The target was a bacterial DUF5659 domain-containing protein.

Target sequence: MVSAARAYEEIVDFLAAGTTPGTLVAFRPSEGTRARVSYLIDREKTDSLSSEERSELDHYLQLEHLMRLAKARARHLMTS

Starting minibinder sequence: SPEVVFALSVIIFVVFYFLELAVRYAKDSGNKEQIQEAKDIVKRIVSGNPIAAKLFEKAEKKQGGDPVKTLELLERLLREELAAQS

The predicted pose of the binder on its target:
Amino acid sequence: MVSAARAYEEIVDFLAAGTTPGTLVAFRPSEGTRARVSYLIDREKTDSLSSEERSELDHYLQLEHLMRLAKARARHLMTS
Amino acid sequence: SPEVVFALSVIIFVVFYFLELAVRYAKDSGNKEQIQEAKDIVKRIVSGNPIAAKLFEKAEKKQGGDPVKTLELLERLLREELAAQS
């Protein structure tokens, strides 16, 4: 299988579909996304990232951090 | 409505993070493609929220499509809307 999907695409699609606290807490990236991210991180460790791959990893890491913060707030709203 | 407030707050986080990234690229004699990509990602995300989509269109029109200025104005408009909803 050949994937053209960038690491952040799944998160972008999820956010674009609209969120509730429940769907946000339940969201987990697919195995395919995790594999792409692992590939990019391995490339970073060997100083092999292209500029496009650096941008892709930067976008993913920004969104992943945002998702962690948003999930924490969603969990708080659901337990209050 | 609590659901509207939550959805807008998530979108404000998105805009803030991508604005920060776009500004950083602009300061580094930036790759204009990467700056435009940040705006395009935000546009995709807000398309699922009617309030945010309208504010994005307003910001883009007022700023002549400039990516950084569009995101700056969008963040301001979204924060004003969140305050009105709260």

All structures and binding outcomes here were computed predictions, and none was tested by experiment.

The first candidate, p.Gly48Trp in the binder's second helix, was expected to be a much weaker binder than the starting design. Glycine had only grazed target Ala16, and with tryptophan no reliable complex could be modelled. The helix probably ran too close to the target here to admit a bulky ring system.

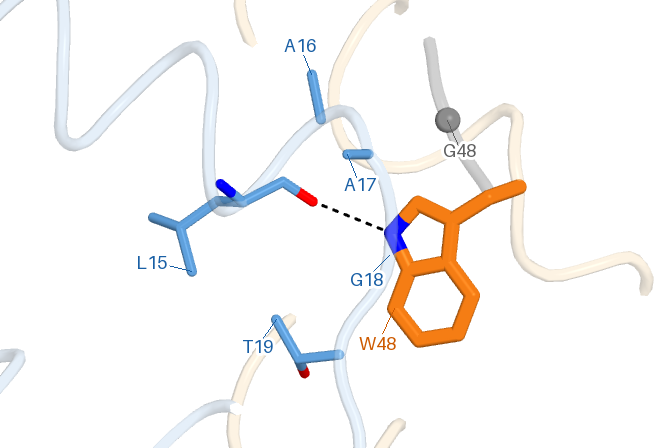
The p.Gly48Trp swap, with the old residue in gray, the new side chain in orange and target Leu15 to Thr19 in blue. Each close-up shows one of several predicted models, with close polar atoms joined by dashes; the description keeps to bonds found in a majority of the models.

In the same helix, p.Ile45Met was predicted to be deleterious. Isoleucine had rested against target Val12 and Leu15, whereas methionine kept only Leu15. Both side chains are hydrophobic, but a compact, branched one may have fitted this patch better than a long, flexible one.

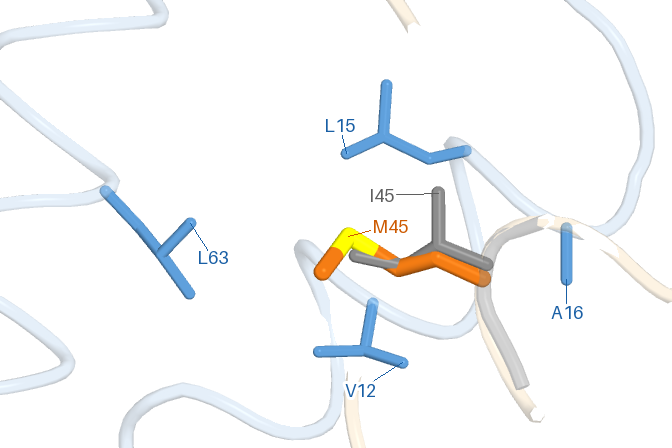
The p.Ile45Met swap beside target Val12, Leu15, Ala16 and Leu63.

A much weaker binder was expected from p.Val14Arg, in the first helix. Valine had made a nonpolar contact with target Leu66, and the arginine candidate had no dependable placement on the target. Burying a large, charged group against a hydrophobic surface was the likely cost.

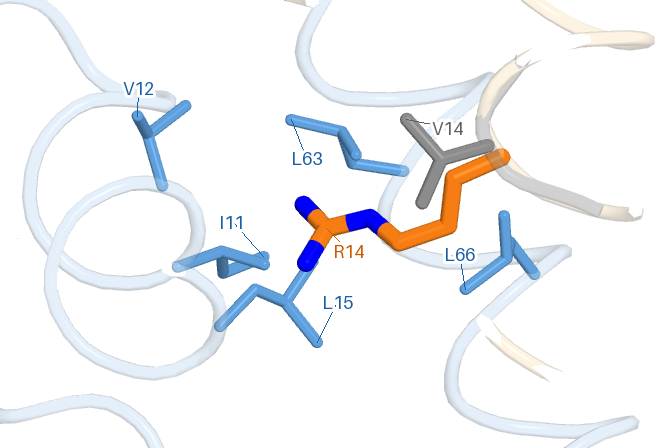
The p.Val14Arg variant laid onto the earlier pose, near target Val12, Leu15, Leu63 and Leu66.

The second-helix swap p.Arg44Met was predicted to be deleterious, so the starting design remained the best design so far. Arginine had formed salt bridges with target Glu9 and Asp13 while leaning on Val12. Methionine preserved the Val12 contact alone, which suggested that hydrophobic length could not substitute for positive charge.

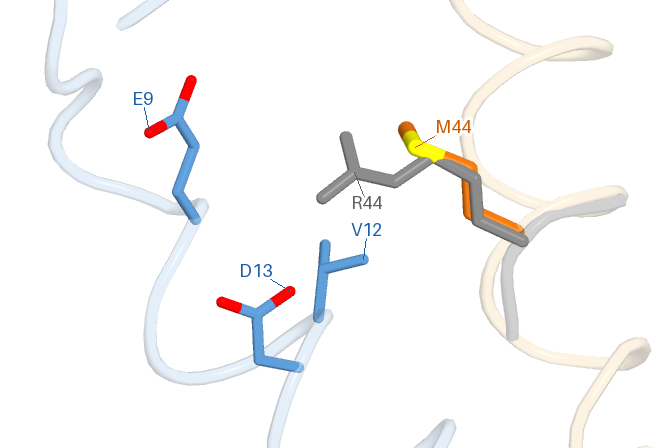
The p.Arg44Met swap facing target Glu9, Val12 and Asp13.

With p.Gln34Lys, also in the second helix, the candidate was expected to be a stronger binder, and it became the best design so far. Glutamine had brushed target Ser51 and Ser55, and lysine added a light contact with Glu52. Elsewhere, binder Gly48 gained a backbone-to-backbone hydrogen bond with target Ala16. Attraction between lysine and the acidic Glu52 may have helped, although this model showed no salt bridge between them.

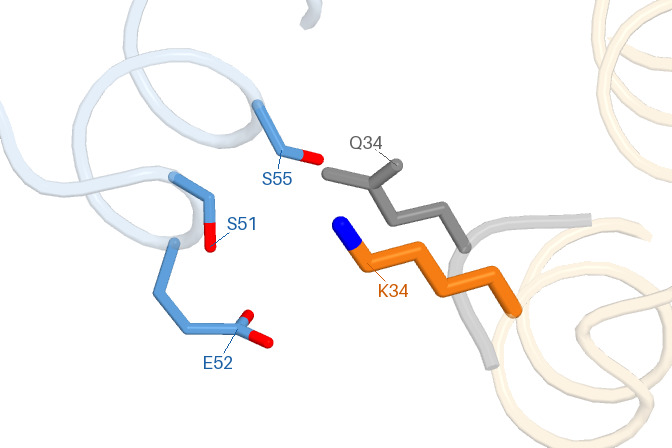
The p.Gln34Lys swap near target Ser51, Glu52 and Ser55.

Made on the design carrying Lys34, the first-helix swap p.Tyr17Ile was predicted to be strongly deleterious. Tyrosine had lain against target Gln62, and isoleucine retained that contact while also reaching Leu66. The contacts therefore did not explain the drop, though the missing ring and hydroxyl may have mattered.

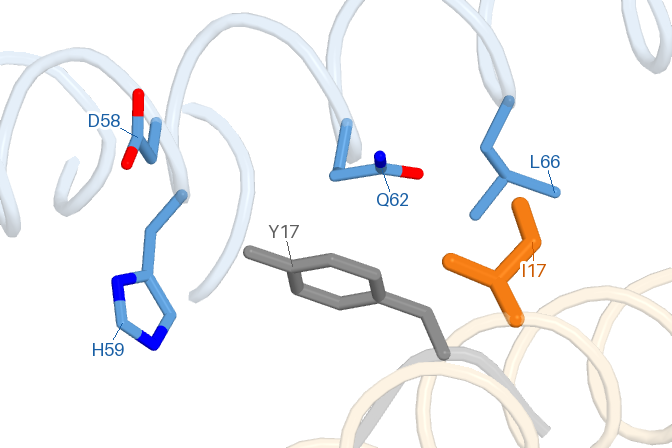
The p.Tyr17Ile swap among target Asp58, His59, Gln62 and Leu66.

When p.Arg44Met was tried again, now alongside binder Lys34, the candidate was expected to be a much weaker binder. Arginine's salt bridges to target Glu9 and Asp13 and its contact with Val12 gave way to a model with no trustworthy binding arrangement. The penalty differed in size between backgrounds, but both results pointed to a need for the charge.

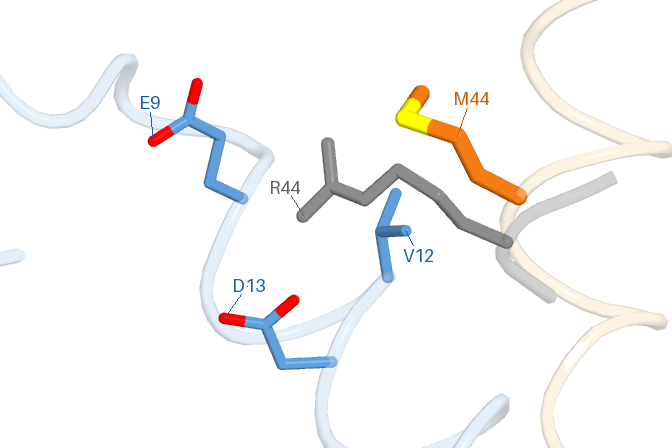
The p.Arg44Met swap in the Lys34 binder, with target Glu9, Val12 and Asp13.

The prediction for p.Tyr17Phe was deleterious. Phenylalanine kept tyrosine's contact with target Gln62 and added His65 and Leu66, but the backbone hydrogen bond between binder Gly48 and target Ala16 disappeared. Since phenylalanine cost less than isoleucine had, the ring and the hydroxyl plausibly each contributed on this partly polar surface.

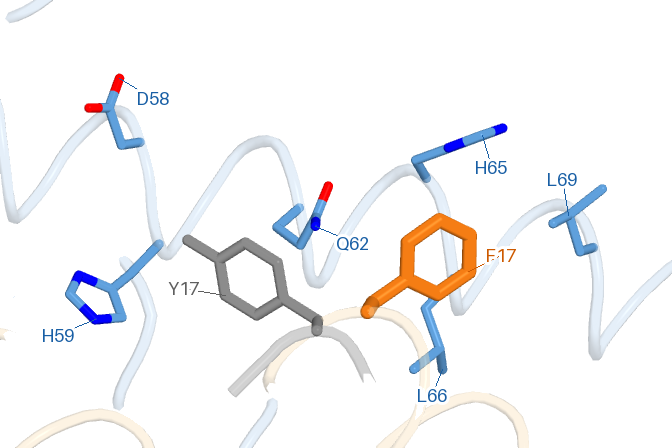
The p.Tyr17Phe swap beside target His59, Gln62, His65 and Leu66.

The swap p.Arg44Lys was predicted to be neutral, and arginine was retained. Lysine held on to target Val12 and the salt bridge with Asp13 but lost the one with Glu9, while binder Lys34 gained a salt bridge to target Glu52. Set against methionine, this suggested that positive charge mattered more than arginine's particular shape, although the new bridge elsewhere could have offset a loss.

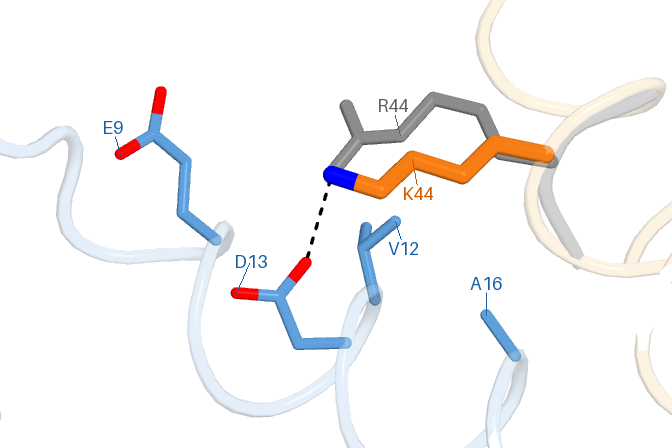
The p.Arg44Lys swap facing target Glu9, Val12, Asp13 and Ala16.

Near the start of the first helix, p.Phe6Leu was expected to give a much stronger binder, and it was carried forward with Lys34. Phenylalanine had touched target Thr20, Pro21, Leu24, Arg73, Ala74 and Leu77, and leucine kept all of these except Thr20 and Pro21. Other binder residues made new contacts: Pro2 with target Leu77, Val10 with target Leu66 and Tyr17 with target His59. Binder Phe18 meanwhile lost target Leu63. The smaller hydrophobic side chain may have let the whole helix settle more favorably, a benefit that its own contacts would not have revealed.

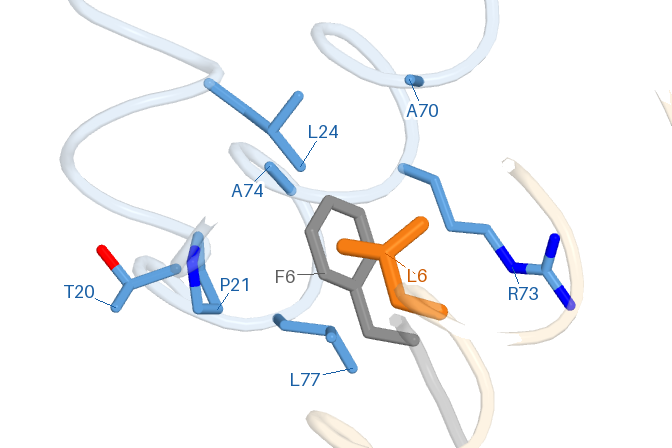
The p.Phe6Leu swap among target Thr20, Pro21, Leu24, Arg73, Ala74 and Leu77.

On this new background, p.Arg44Ser was predicted to be deleterious. Serine made only glancing contact with target Val12 and Ala16, where arginine had pressed on Val12 and paired with Glu9 and Asp13. A short, uncharged polar group apparently lacked both the reach and the charge to serve this acidic patch.

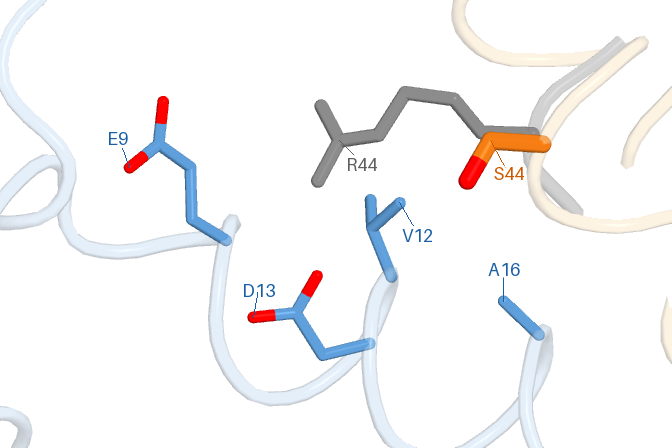
The p.Arg44Ser swap opposite target Glu9, Val12, Asp13 and Ala16.

The first-helix swap p.Leu21Val was predicted to be beneficial, and Val21 joined Leu6 and Lys34 in the best design so far. Leucine and valine both sat against target His59, so the contacts offered no clear reason for the gain. The shorter side chain may simply have fitted more comfortably beside the histidine ring.

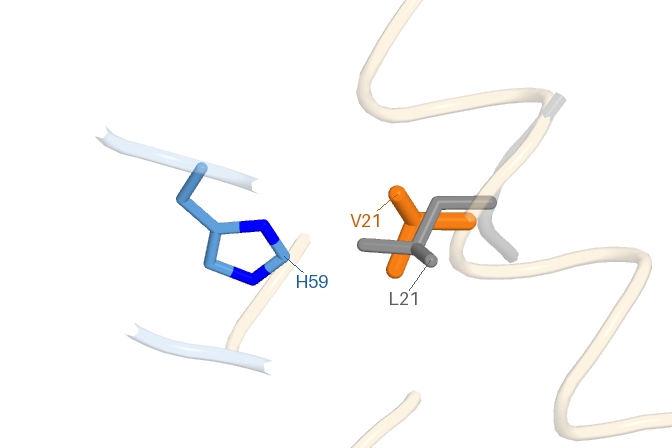
The p.Leu21Val swap next to target His59.

A candidate with p.Ile45Val was expected to bind about as well as the best design so far, and it was not adopted. Like methionine earlier, valine kept target Leu15 and lost Val12, but this time binder Ile41 picked up the Val12 contact. That compensation, together with valine's isoleucine-like branching, could explain why this swap was tolerated.

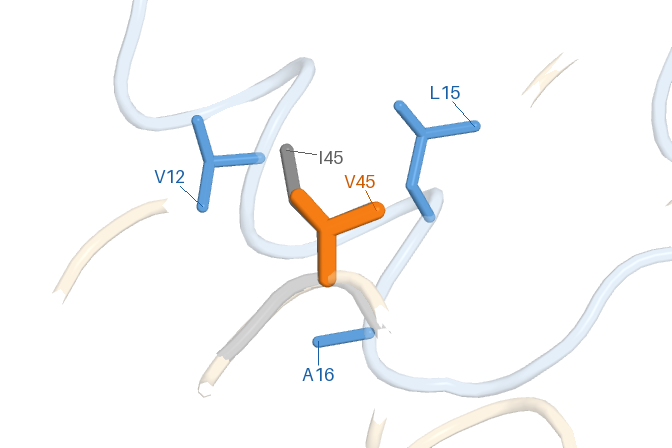
The p.Ile45Val swap beside target Val12, Leu15 and Ala16.

In the first helix, p.Val10Phe was predicted to be neutral, so valine stayed. Valine had touched only target Leu66, while phenylalanine also reached Leu15, Met67 and Ala70. Binder Leu6, however, lost its contact with target Leu24. The extra hydrophobic packing may have been cancelled by a poorer fit one helical turn away.

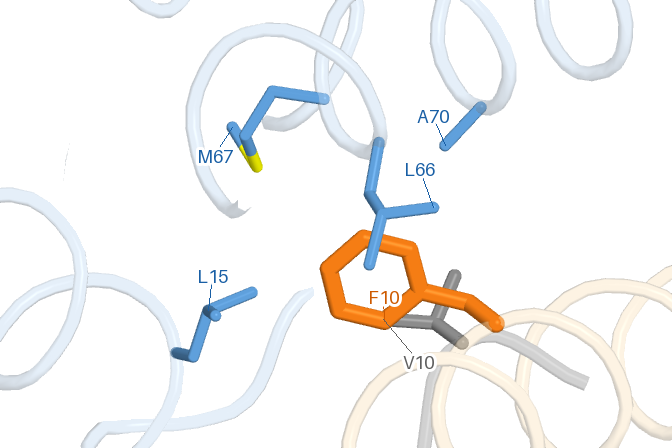
The p.Val10Phe swap among target Leu15, Leu66, Met67 and Ala70.

At the same position, p.Val10Trp was expected to produce a much weaker binder. The binder shifted on the target, and tryptophan lay against target Leu24 and Ala70 instead of Leu66. Binder Leu6 traded target Leu24 for Pro21, and binder Phe13 gained target Leu69 and Ala70, while binder Pro2 and Glu3 lost target Leu77 and Pro21, respectively. The site seemed to have room for phenylalanine but could not take tryptophan without displacing the helix.

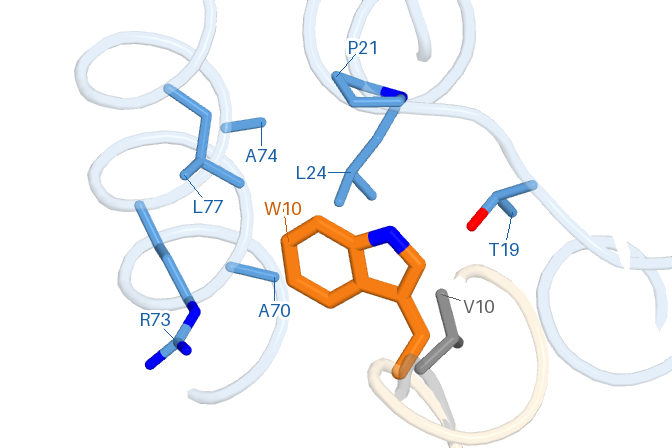
The p.Val10Trp swap, with the old binder laid onto the new pose, near target Pro21, Leu24, Ala70 and Leu77.

A neutral effect was predicted for p.Glu3Ala, at the beginning of the first helix, and the swap was not kept. Alanine touched target Pro21 just as glutamate had. That contact probably relied on atoms close to the backbone, with little contribution from the acidic tip.

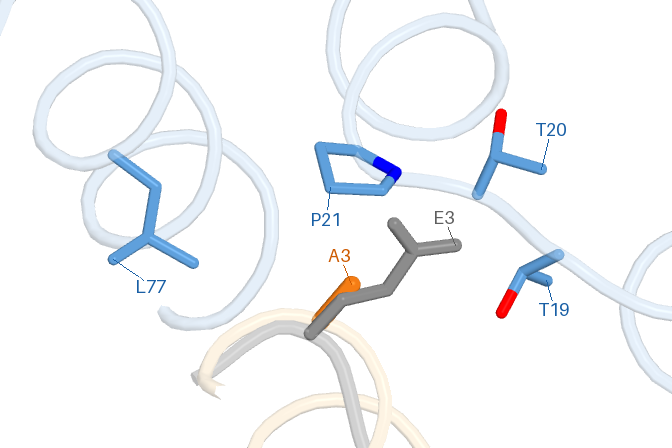
The p.Glu3Ala swap near target Thr19, Thr20, Pro21 and Leu77.

The reversion p.Leu6Phe was predicted to be deleterious. Phenylalanine kept leucine's contacts with target Leu24, Arg73, Ala74 and Leu77 and added Pro21 and Ala70, yet binder Pro2 came away from target Leu77. This agreed with the forward swap: the ring touched more of the target itself but appeared to hinder the seating of the helix around it.

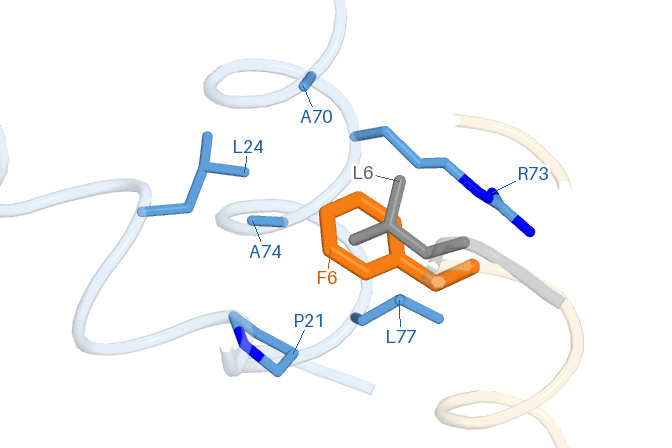
The p.Leu6Phe swap among target Pro21, Leu24, Ala70, Arg73, Ala74 and Leu77.

The p.Leu6Glu candidate was expected to be a far weaker binder. Leucine had nestled among target Leu24, Arg73, Ala74 and Leu77, whereas glutamate yielded no credible model of the complex. Despite the nearby arginine, this site was largely nonpolar, and stripping water from a carboxylate to bury it there was probably too costly.

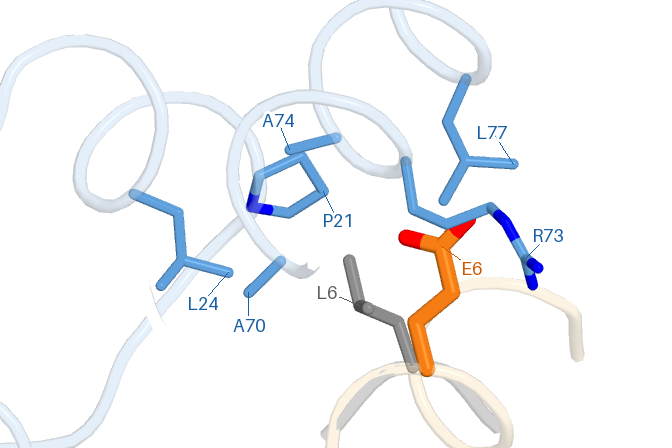
The p.Leu6Glu variant laid onto the earlier pose, near target Leu24, Arg73, Ala74 and Leu77.

Farther along the first helix, p.Tyr25Asn was predicted to be neutral, leaving the best design so far unchanged. Tyrosine had only skimmed target Ser55 in this background, and asparagine made no consistent contact with the target. The position seemed to lie at the rim of the interface, where even a large change in side chain mattered little.

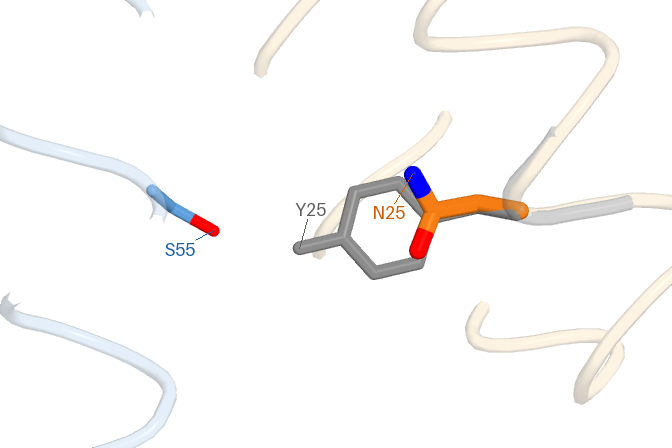
The p.Tyr25Asn swap beside target Ser55.

The best design overall carried p.Phe6Leu/p.Leu21Val/p.Gln34Lys. It was expected to be a much stronger binder than the starting design, and its interface was modelled with confidence.

Final sequence: SPEVVLALSVIIFVVFYFLEVAVRYAKDSGNKEKIQEAKDIVKRIVSGNPIAAKLFEKAEKKQGGDPVKTLELLERLLREELAAQS

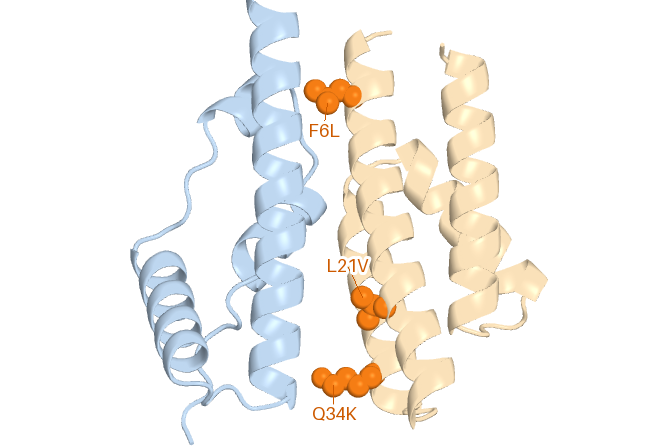
The whole final complex, with the target in pale blue, the binder in pale orange and the side chains changed by p.Phe6Leu/p.Leu21Val/p.Gln34Lys as orange spheres.

Against this target, the predictions favored a first helix with hydrophobic side chains of carefully matched size. Binder position 6 did best with leucine, which met target Leu24, Arg73, Ala74 and Leu77. Binder Val10 and Phe13 covered target Leu66, with phenylalanine an acceptable alternative at position 10. Around target His59 sat binder Tyr17, Phe18 and Val21. Valine was preferred to leucine at position 21, and position 17 favored tyrosine, which formed a hydrogen bond to that histidine in the final model.

On the second helix, the predictions favored complementary charges around a compact hydrophobic patch. Binder position 44 called for arginine or lysine opposite target Glu9 and Asp13, and position 34 favored lysine, which formed a salt bridge with target Glu52 in the final model. A branched isoleucine or valine suited binder position 45 beside target Leu15, and binder Gly48 allowed a close backbone approach to target Ala16. Binder Glu37 paired with target Arg6 and binder Ile41 rested on target Tyr8, although neither was varied.

The predictions argued against charge at the nonpolar binder positions 6 and 14, tryptophan at 10 or 48, methionine at 45, isoleucine or phenylalanine at 17, and an uncharged residue at 44. Positions 3 and 25 tolerated the smaller residues tried. Touching more of the target did not by itself improve predicted binding, which appeared to depend on how well each side chain let the rest of the interface stay seated.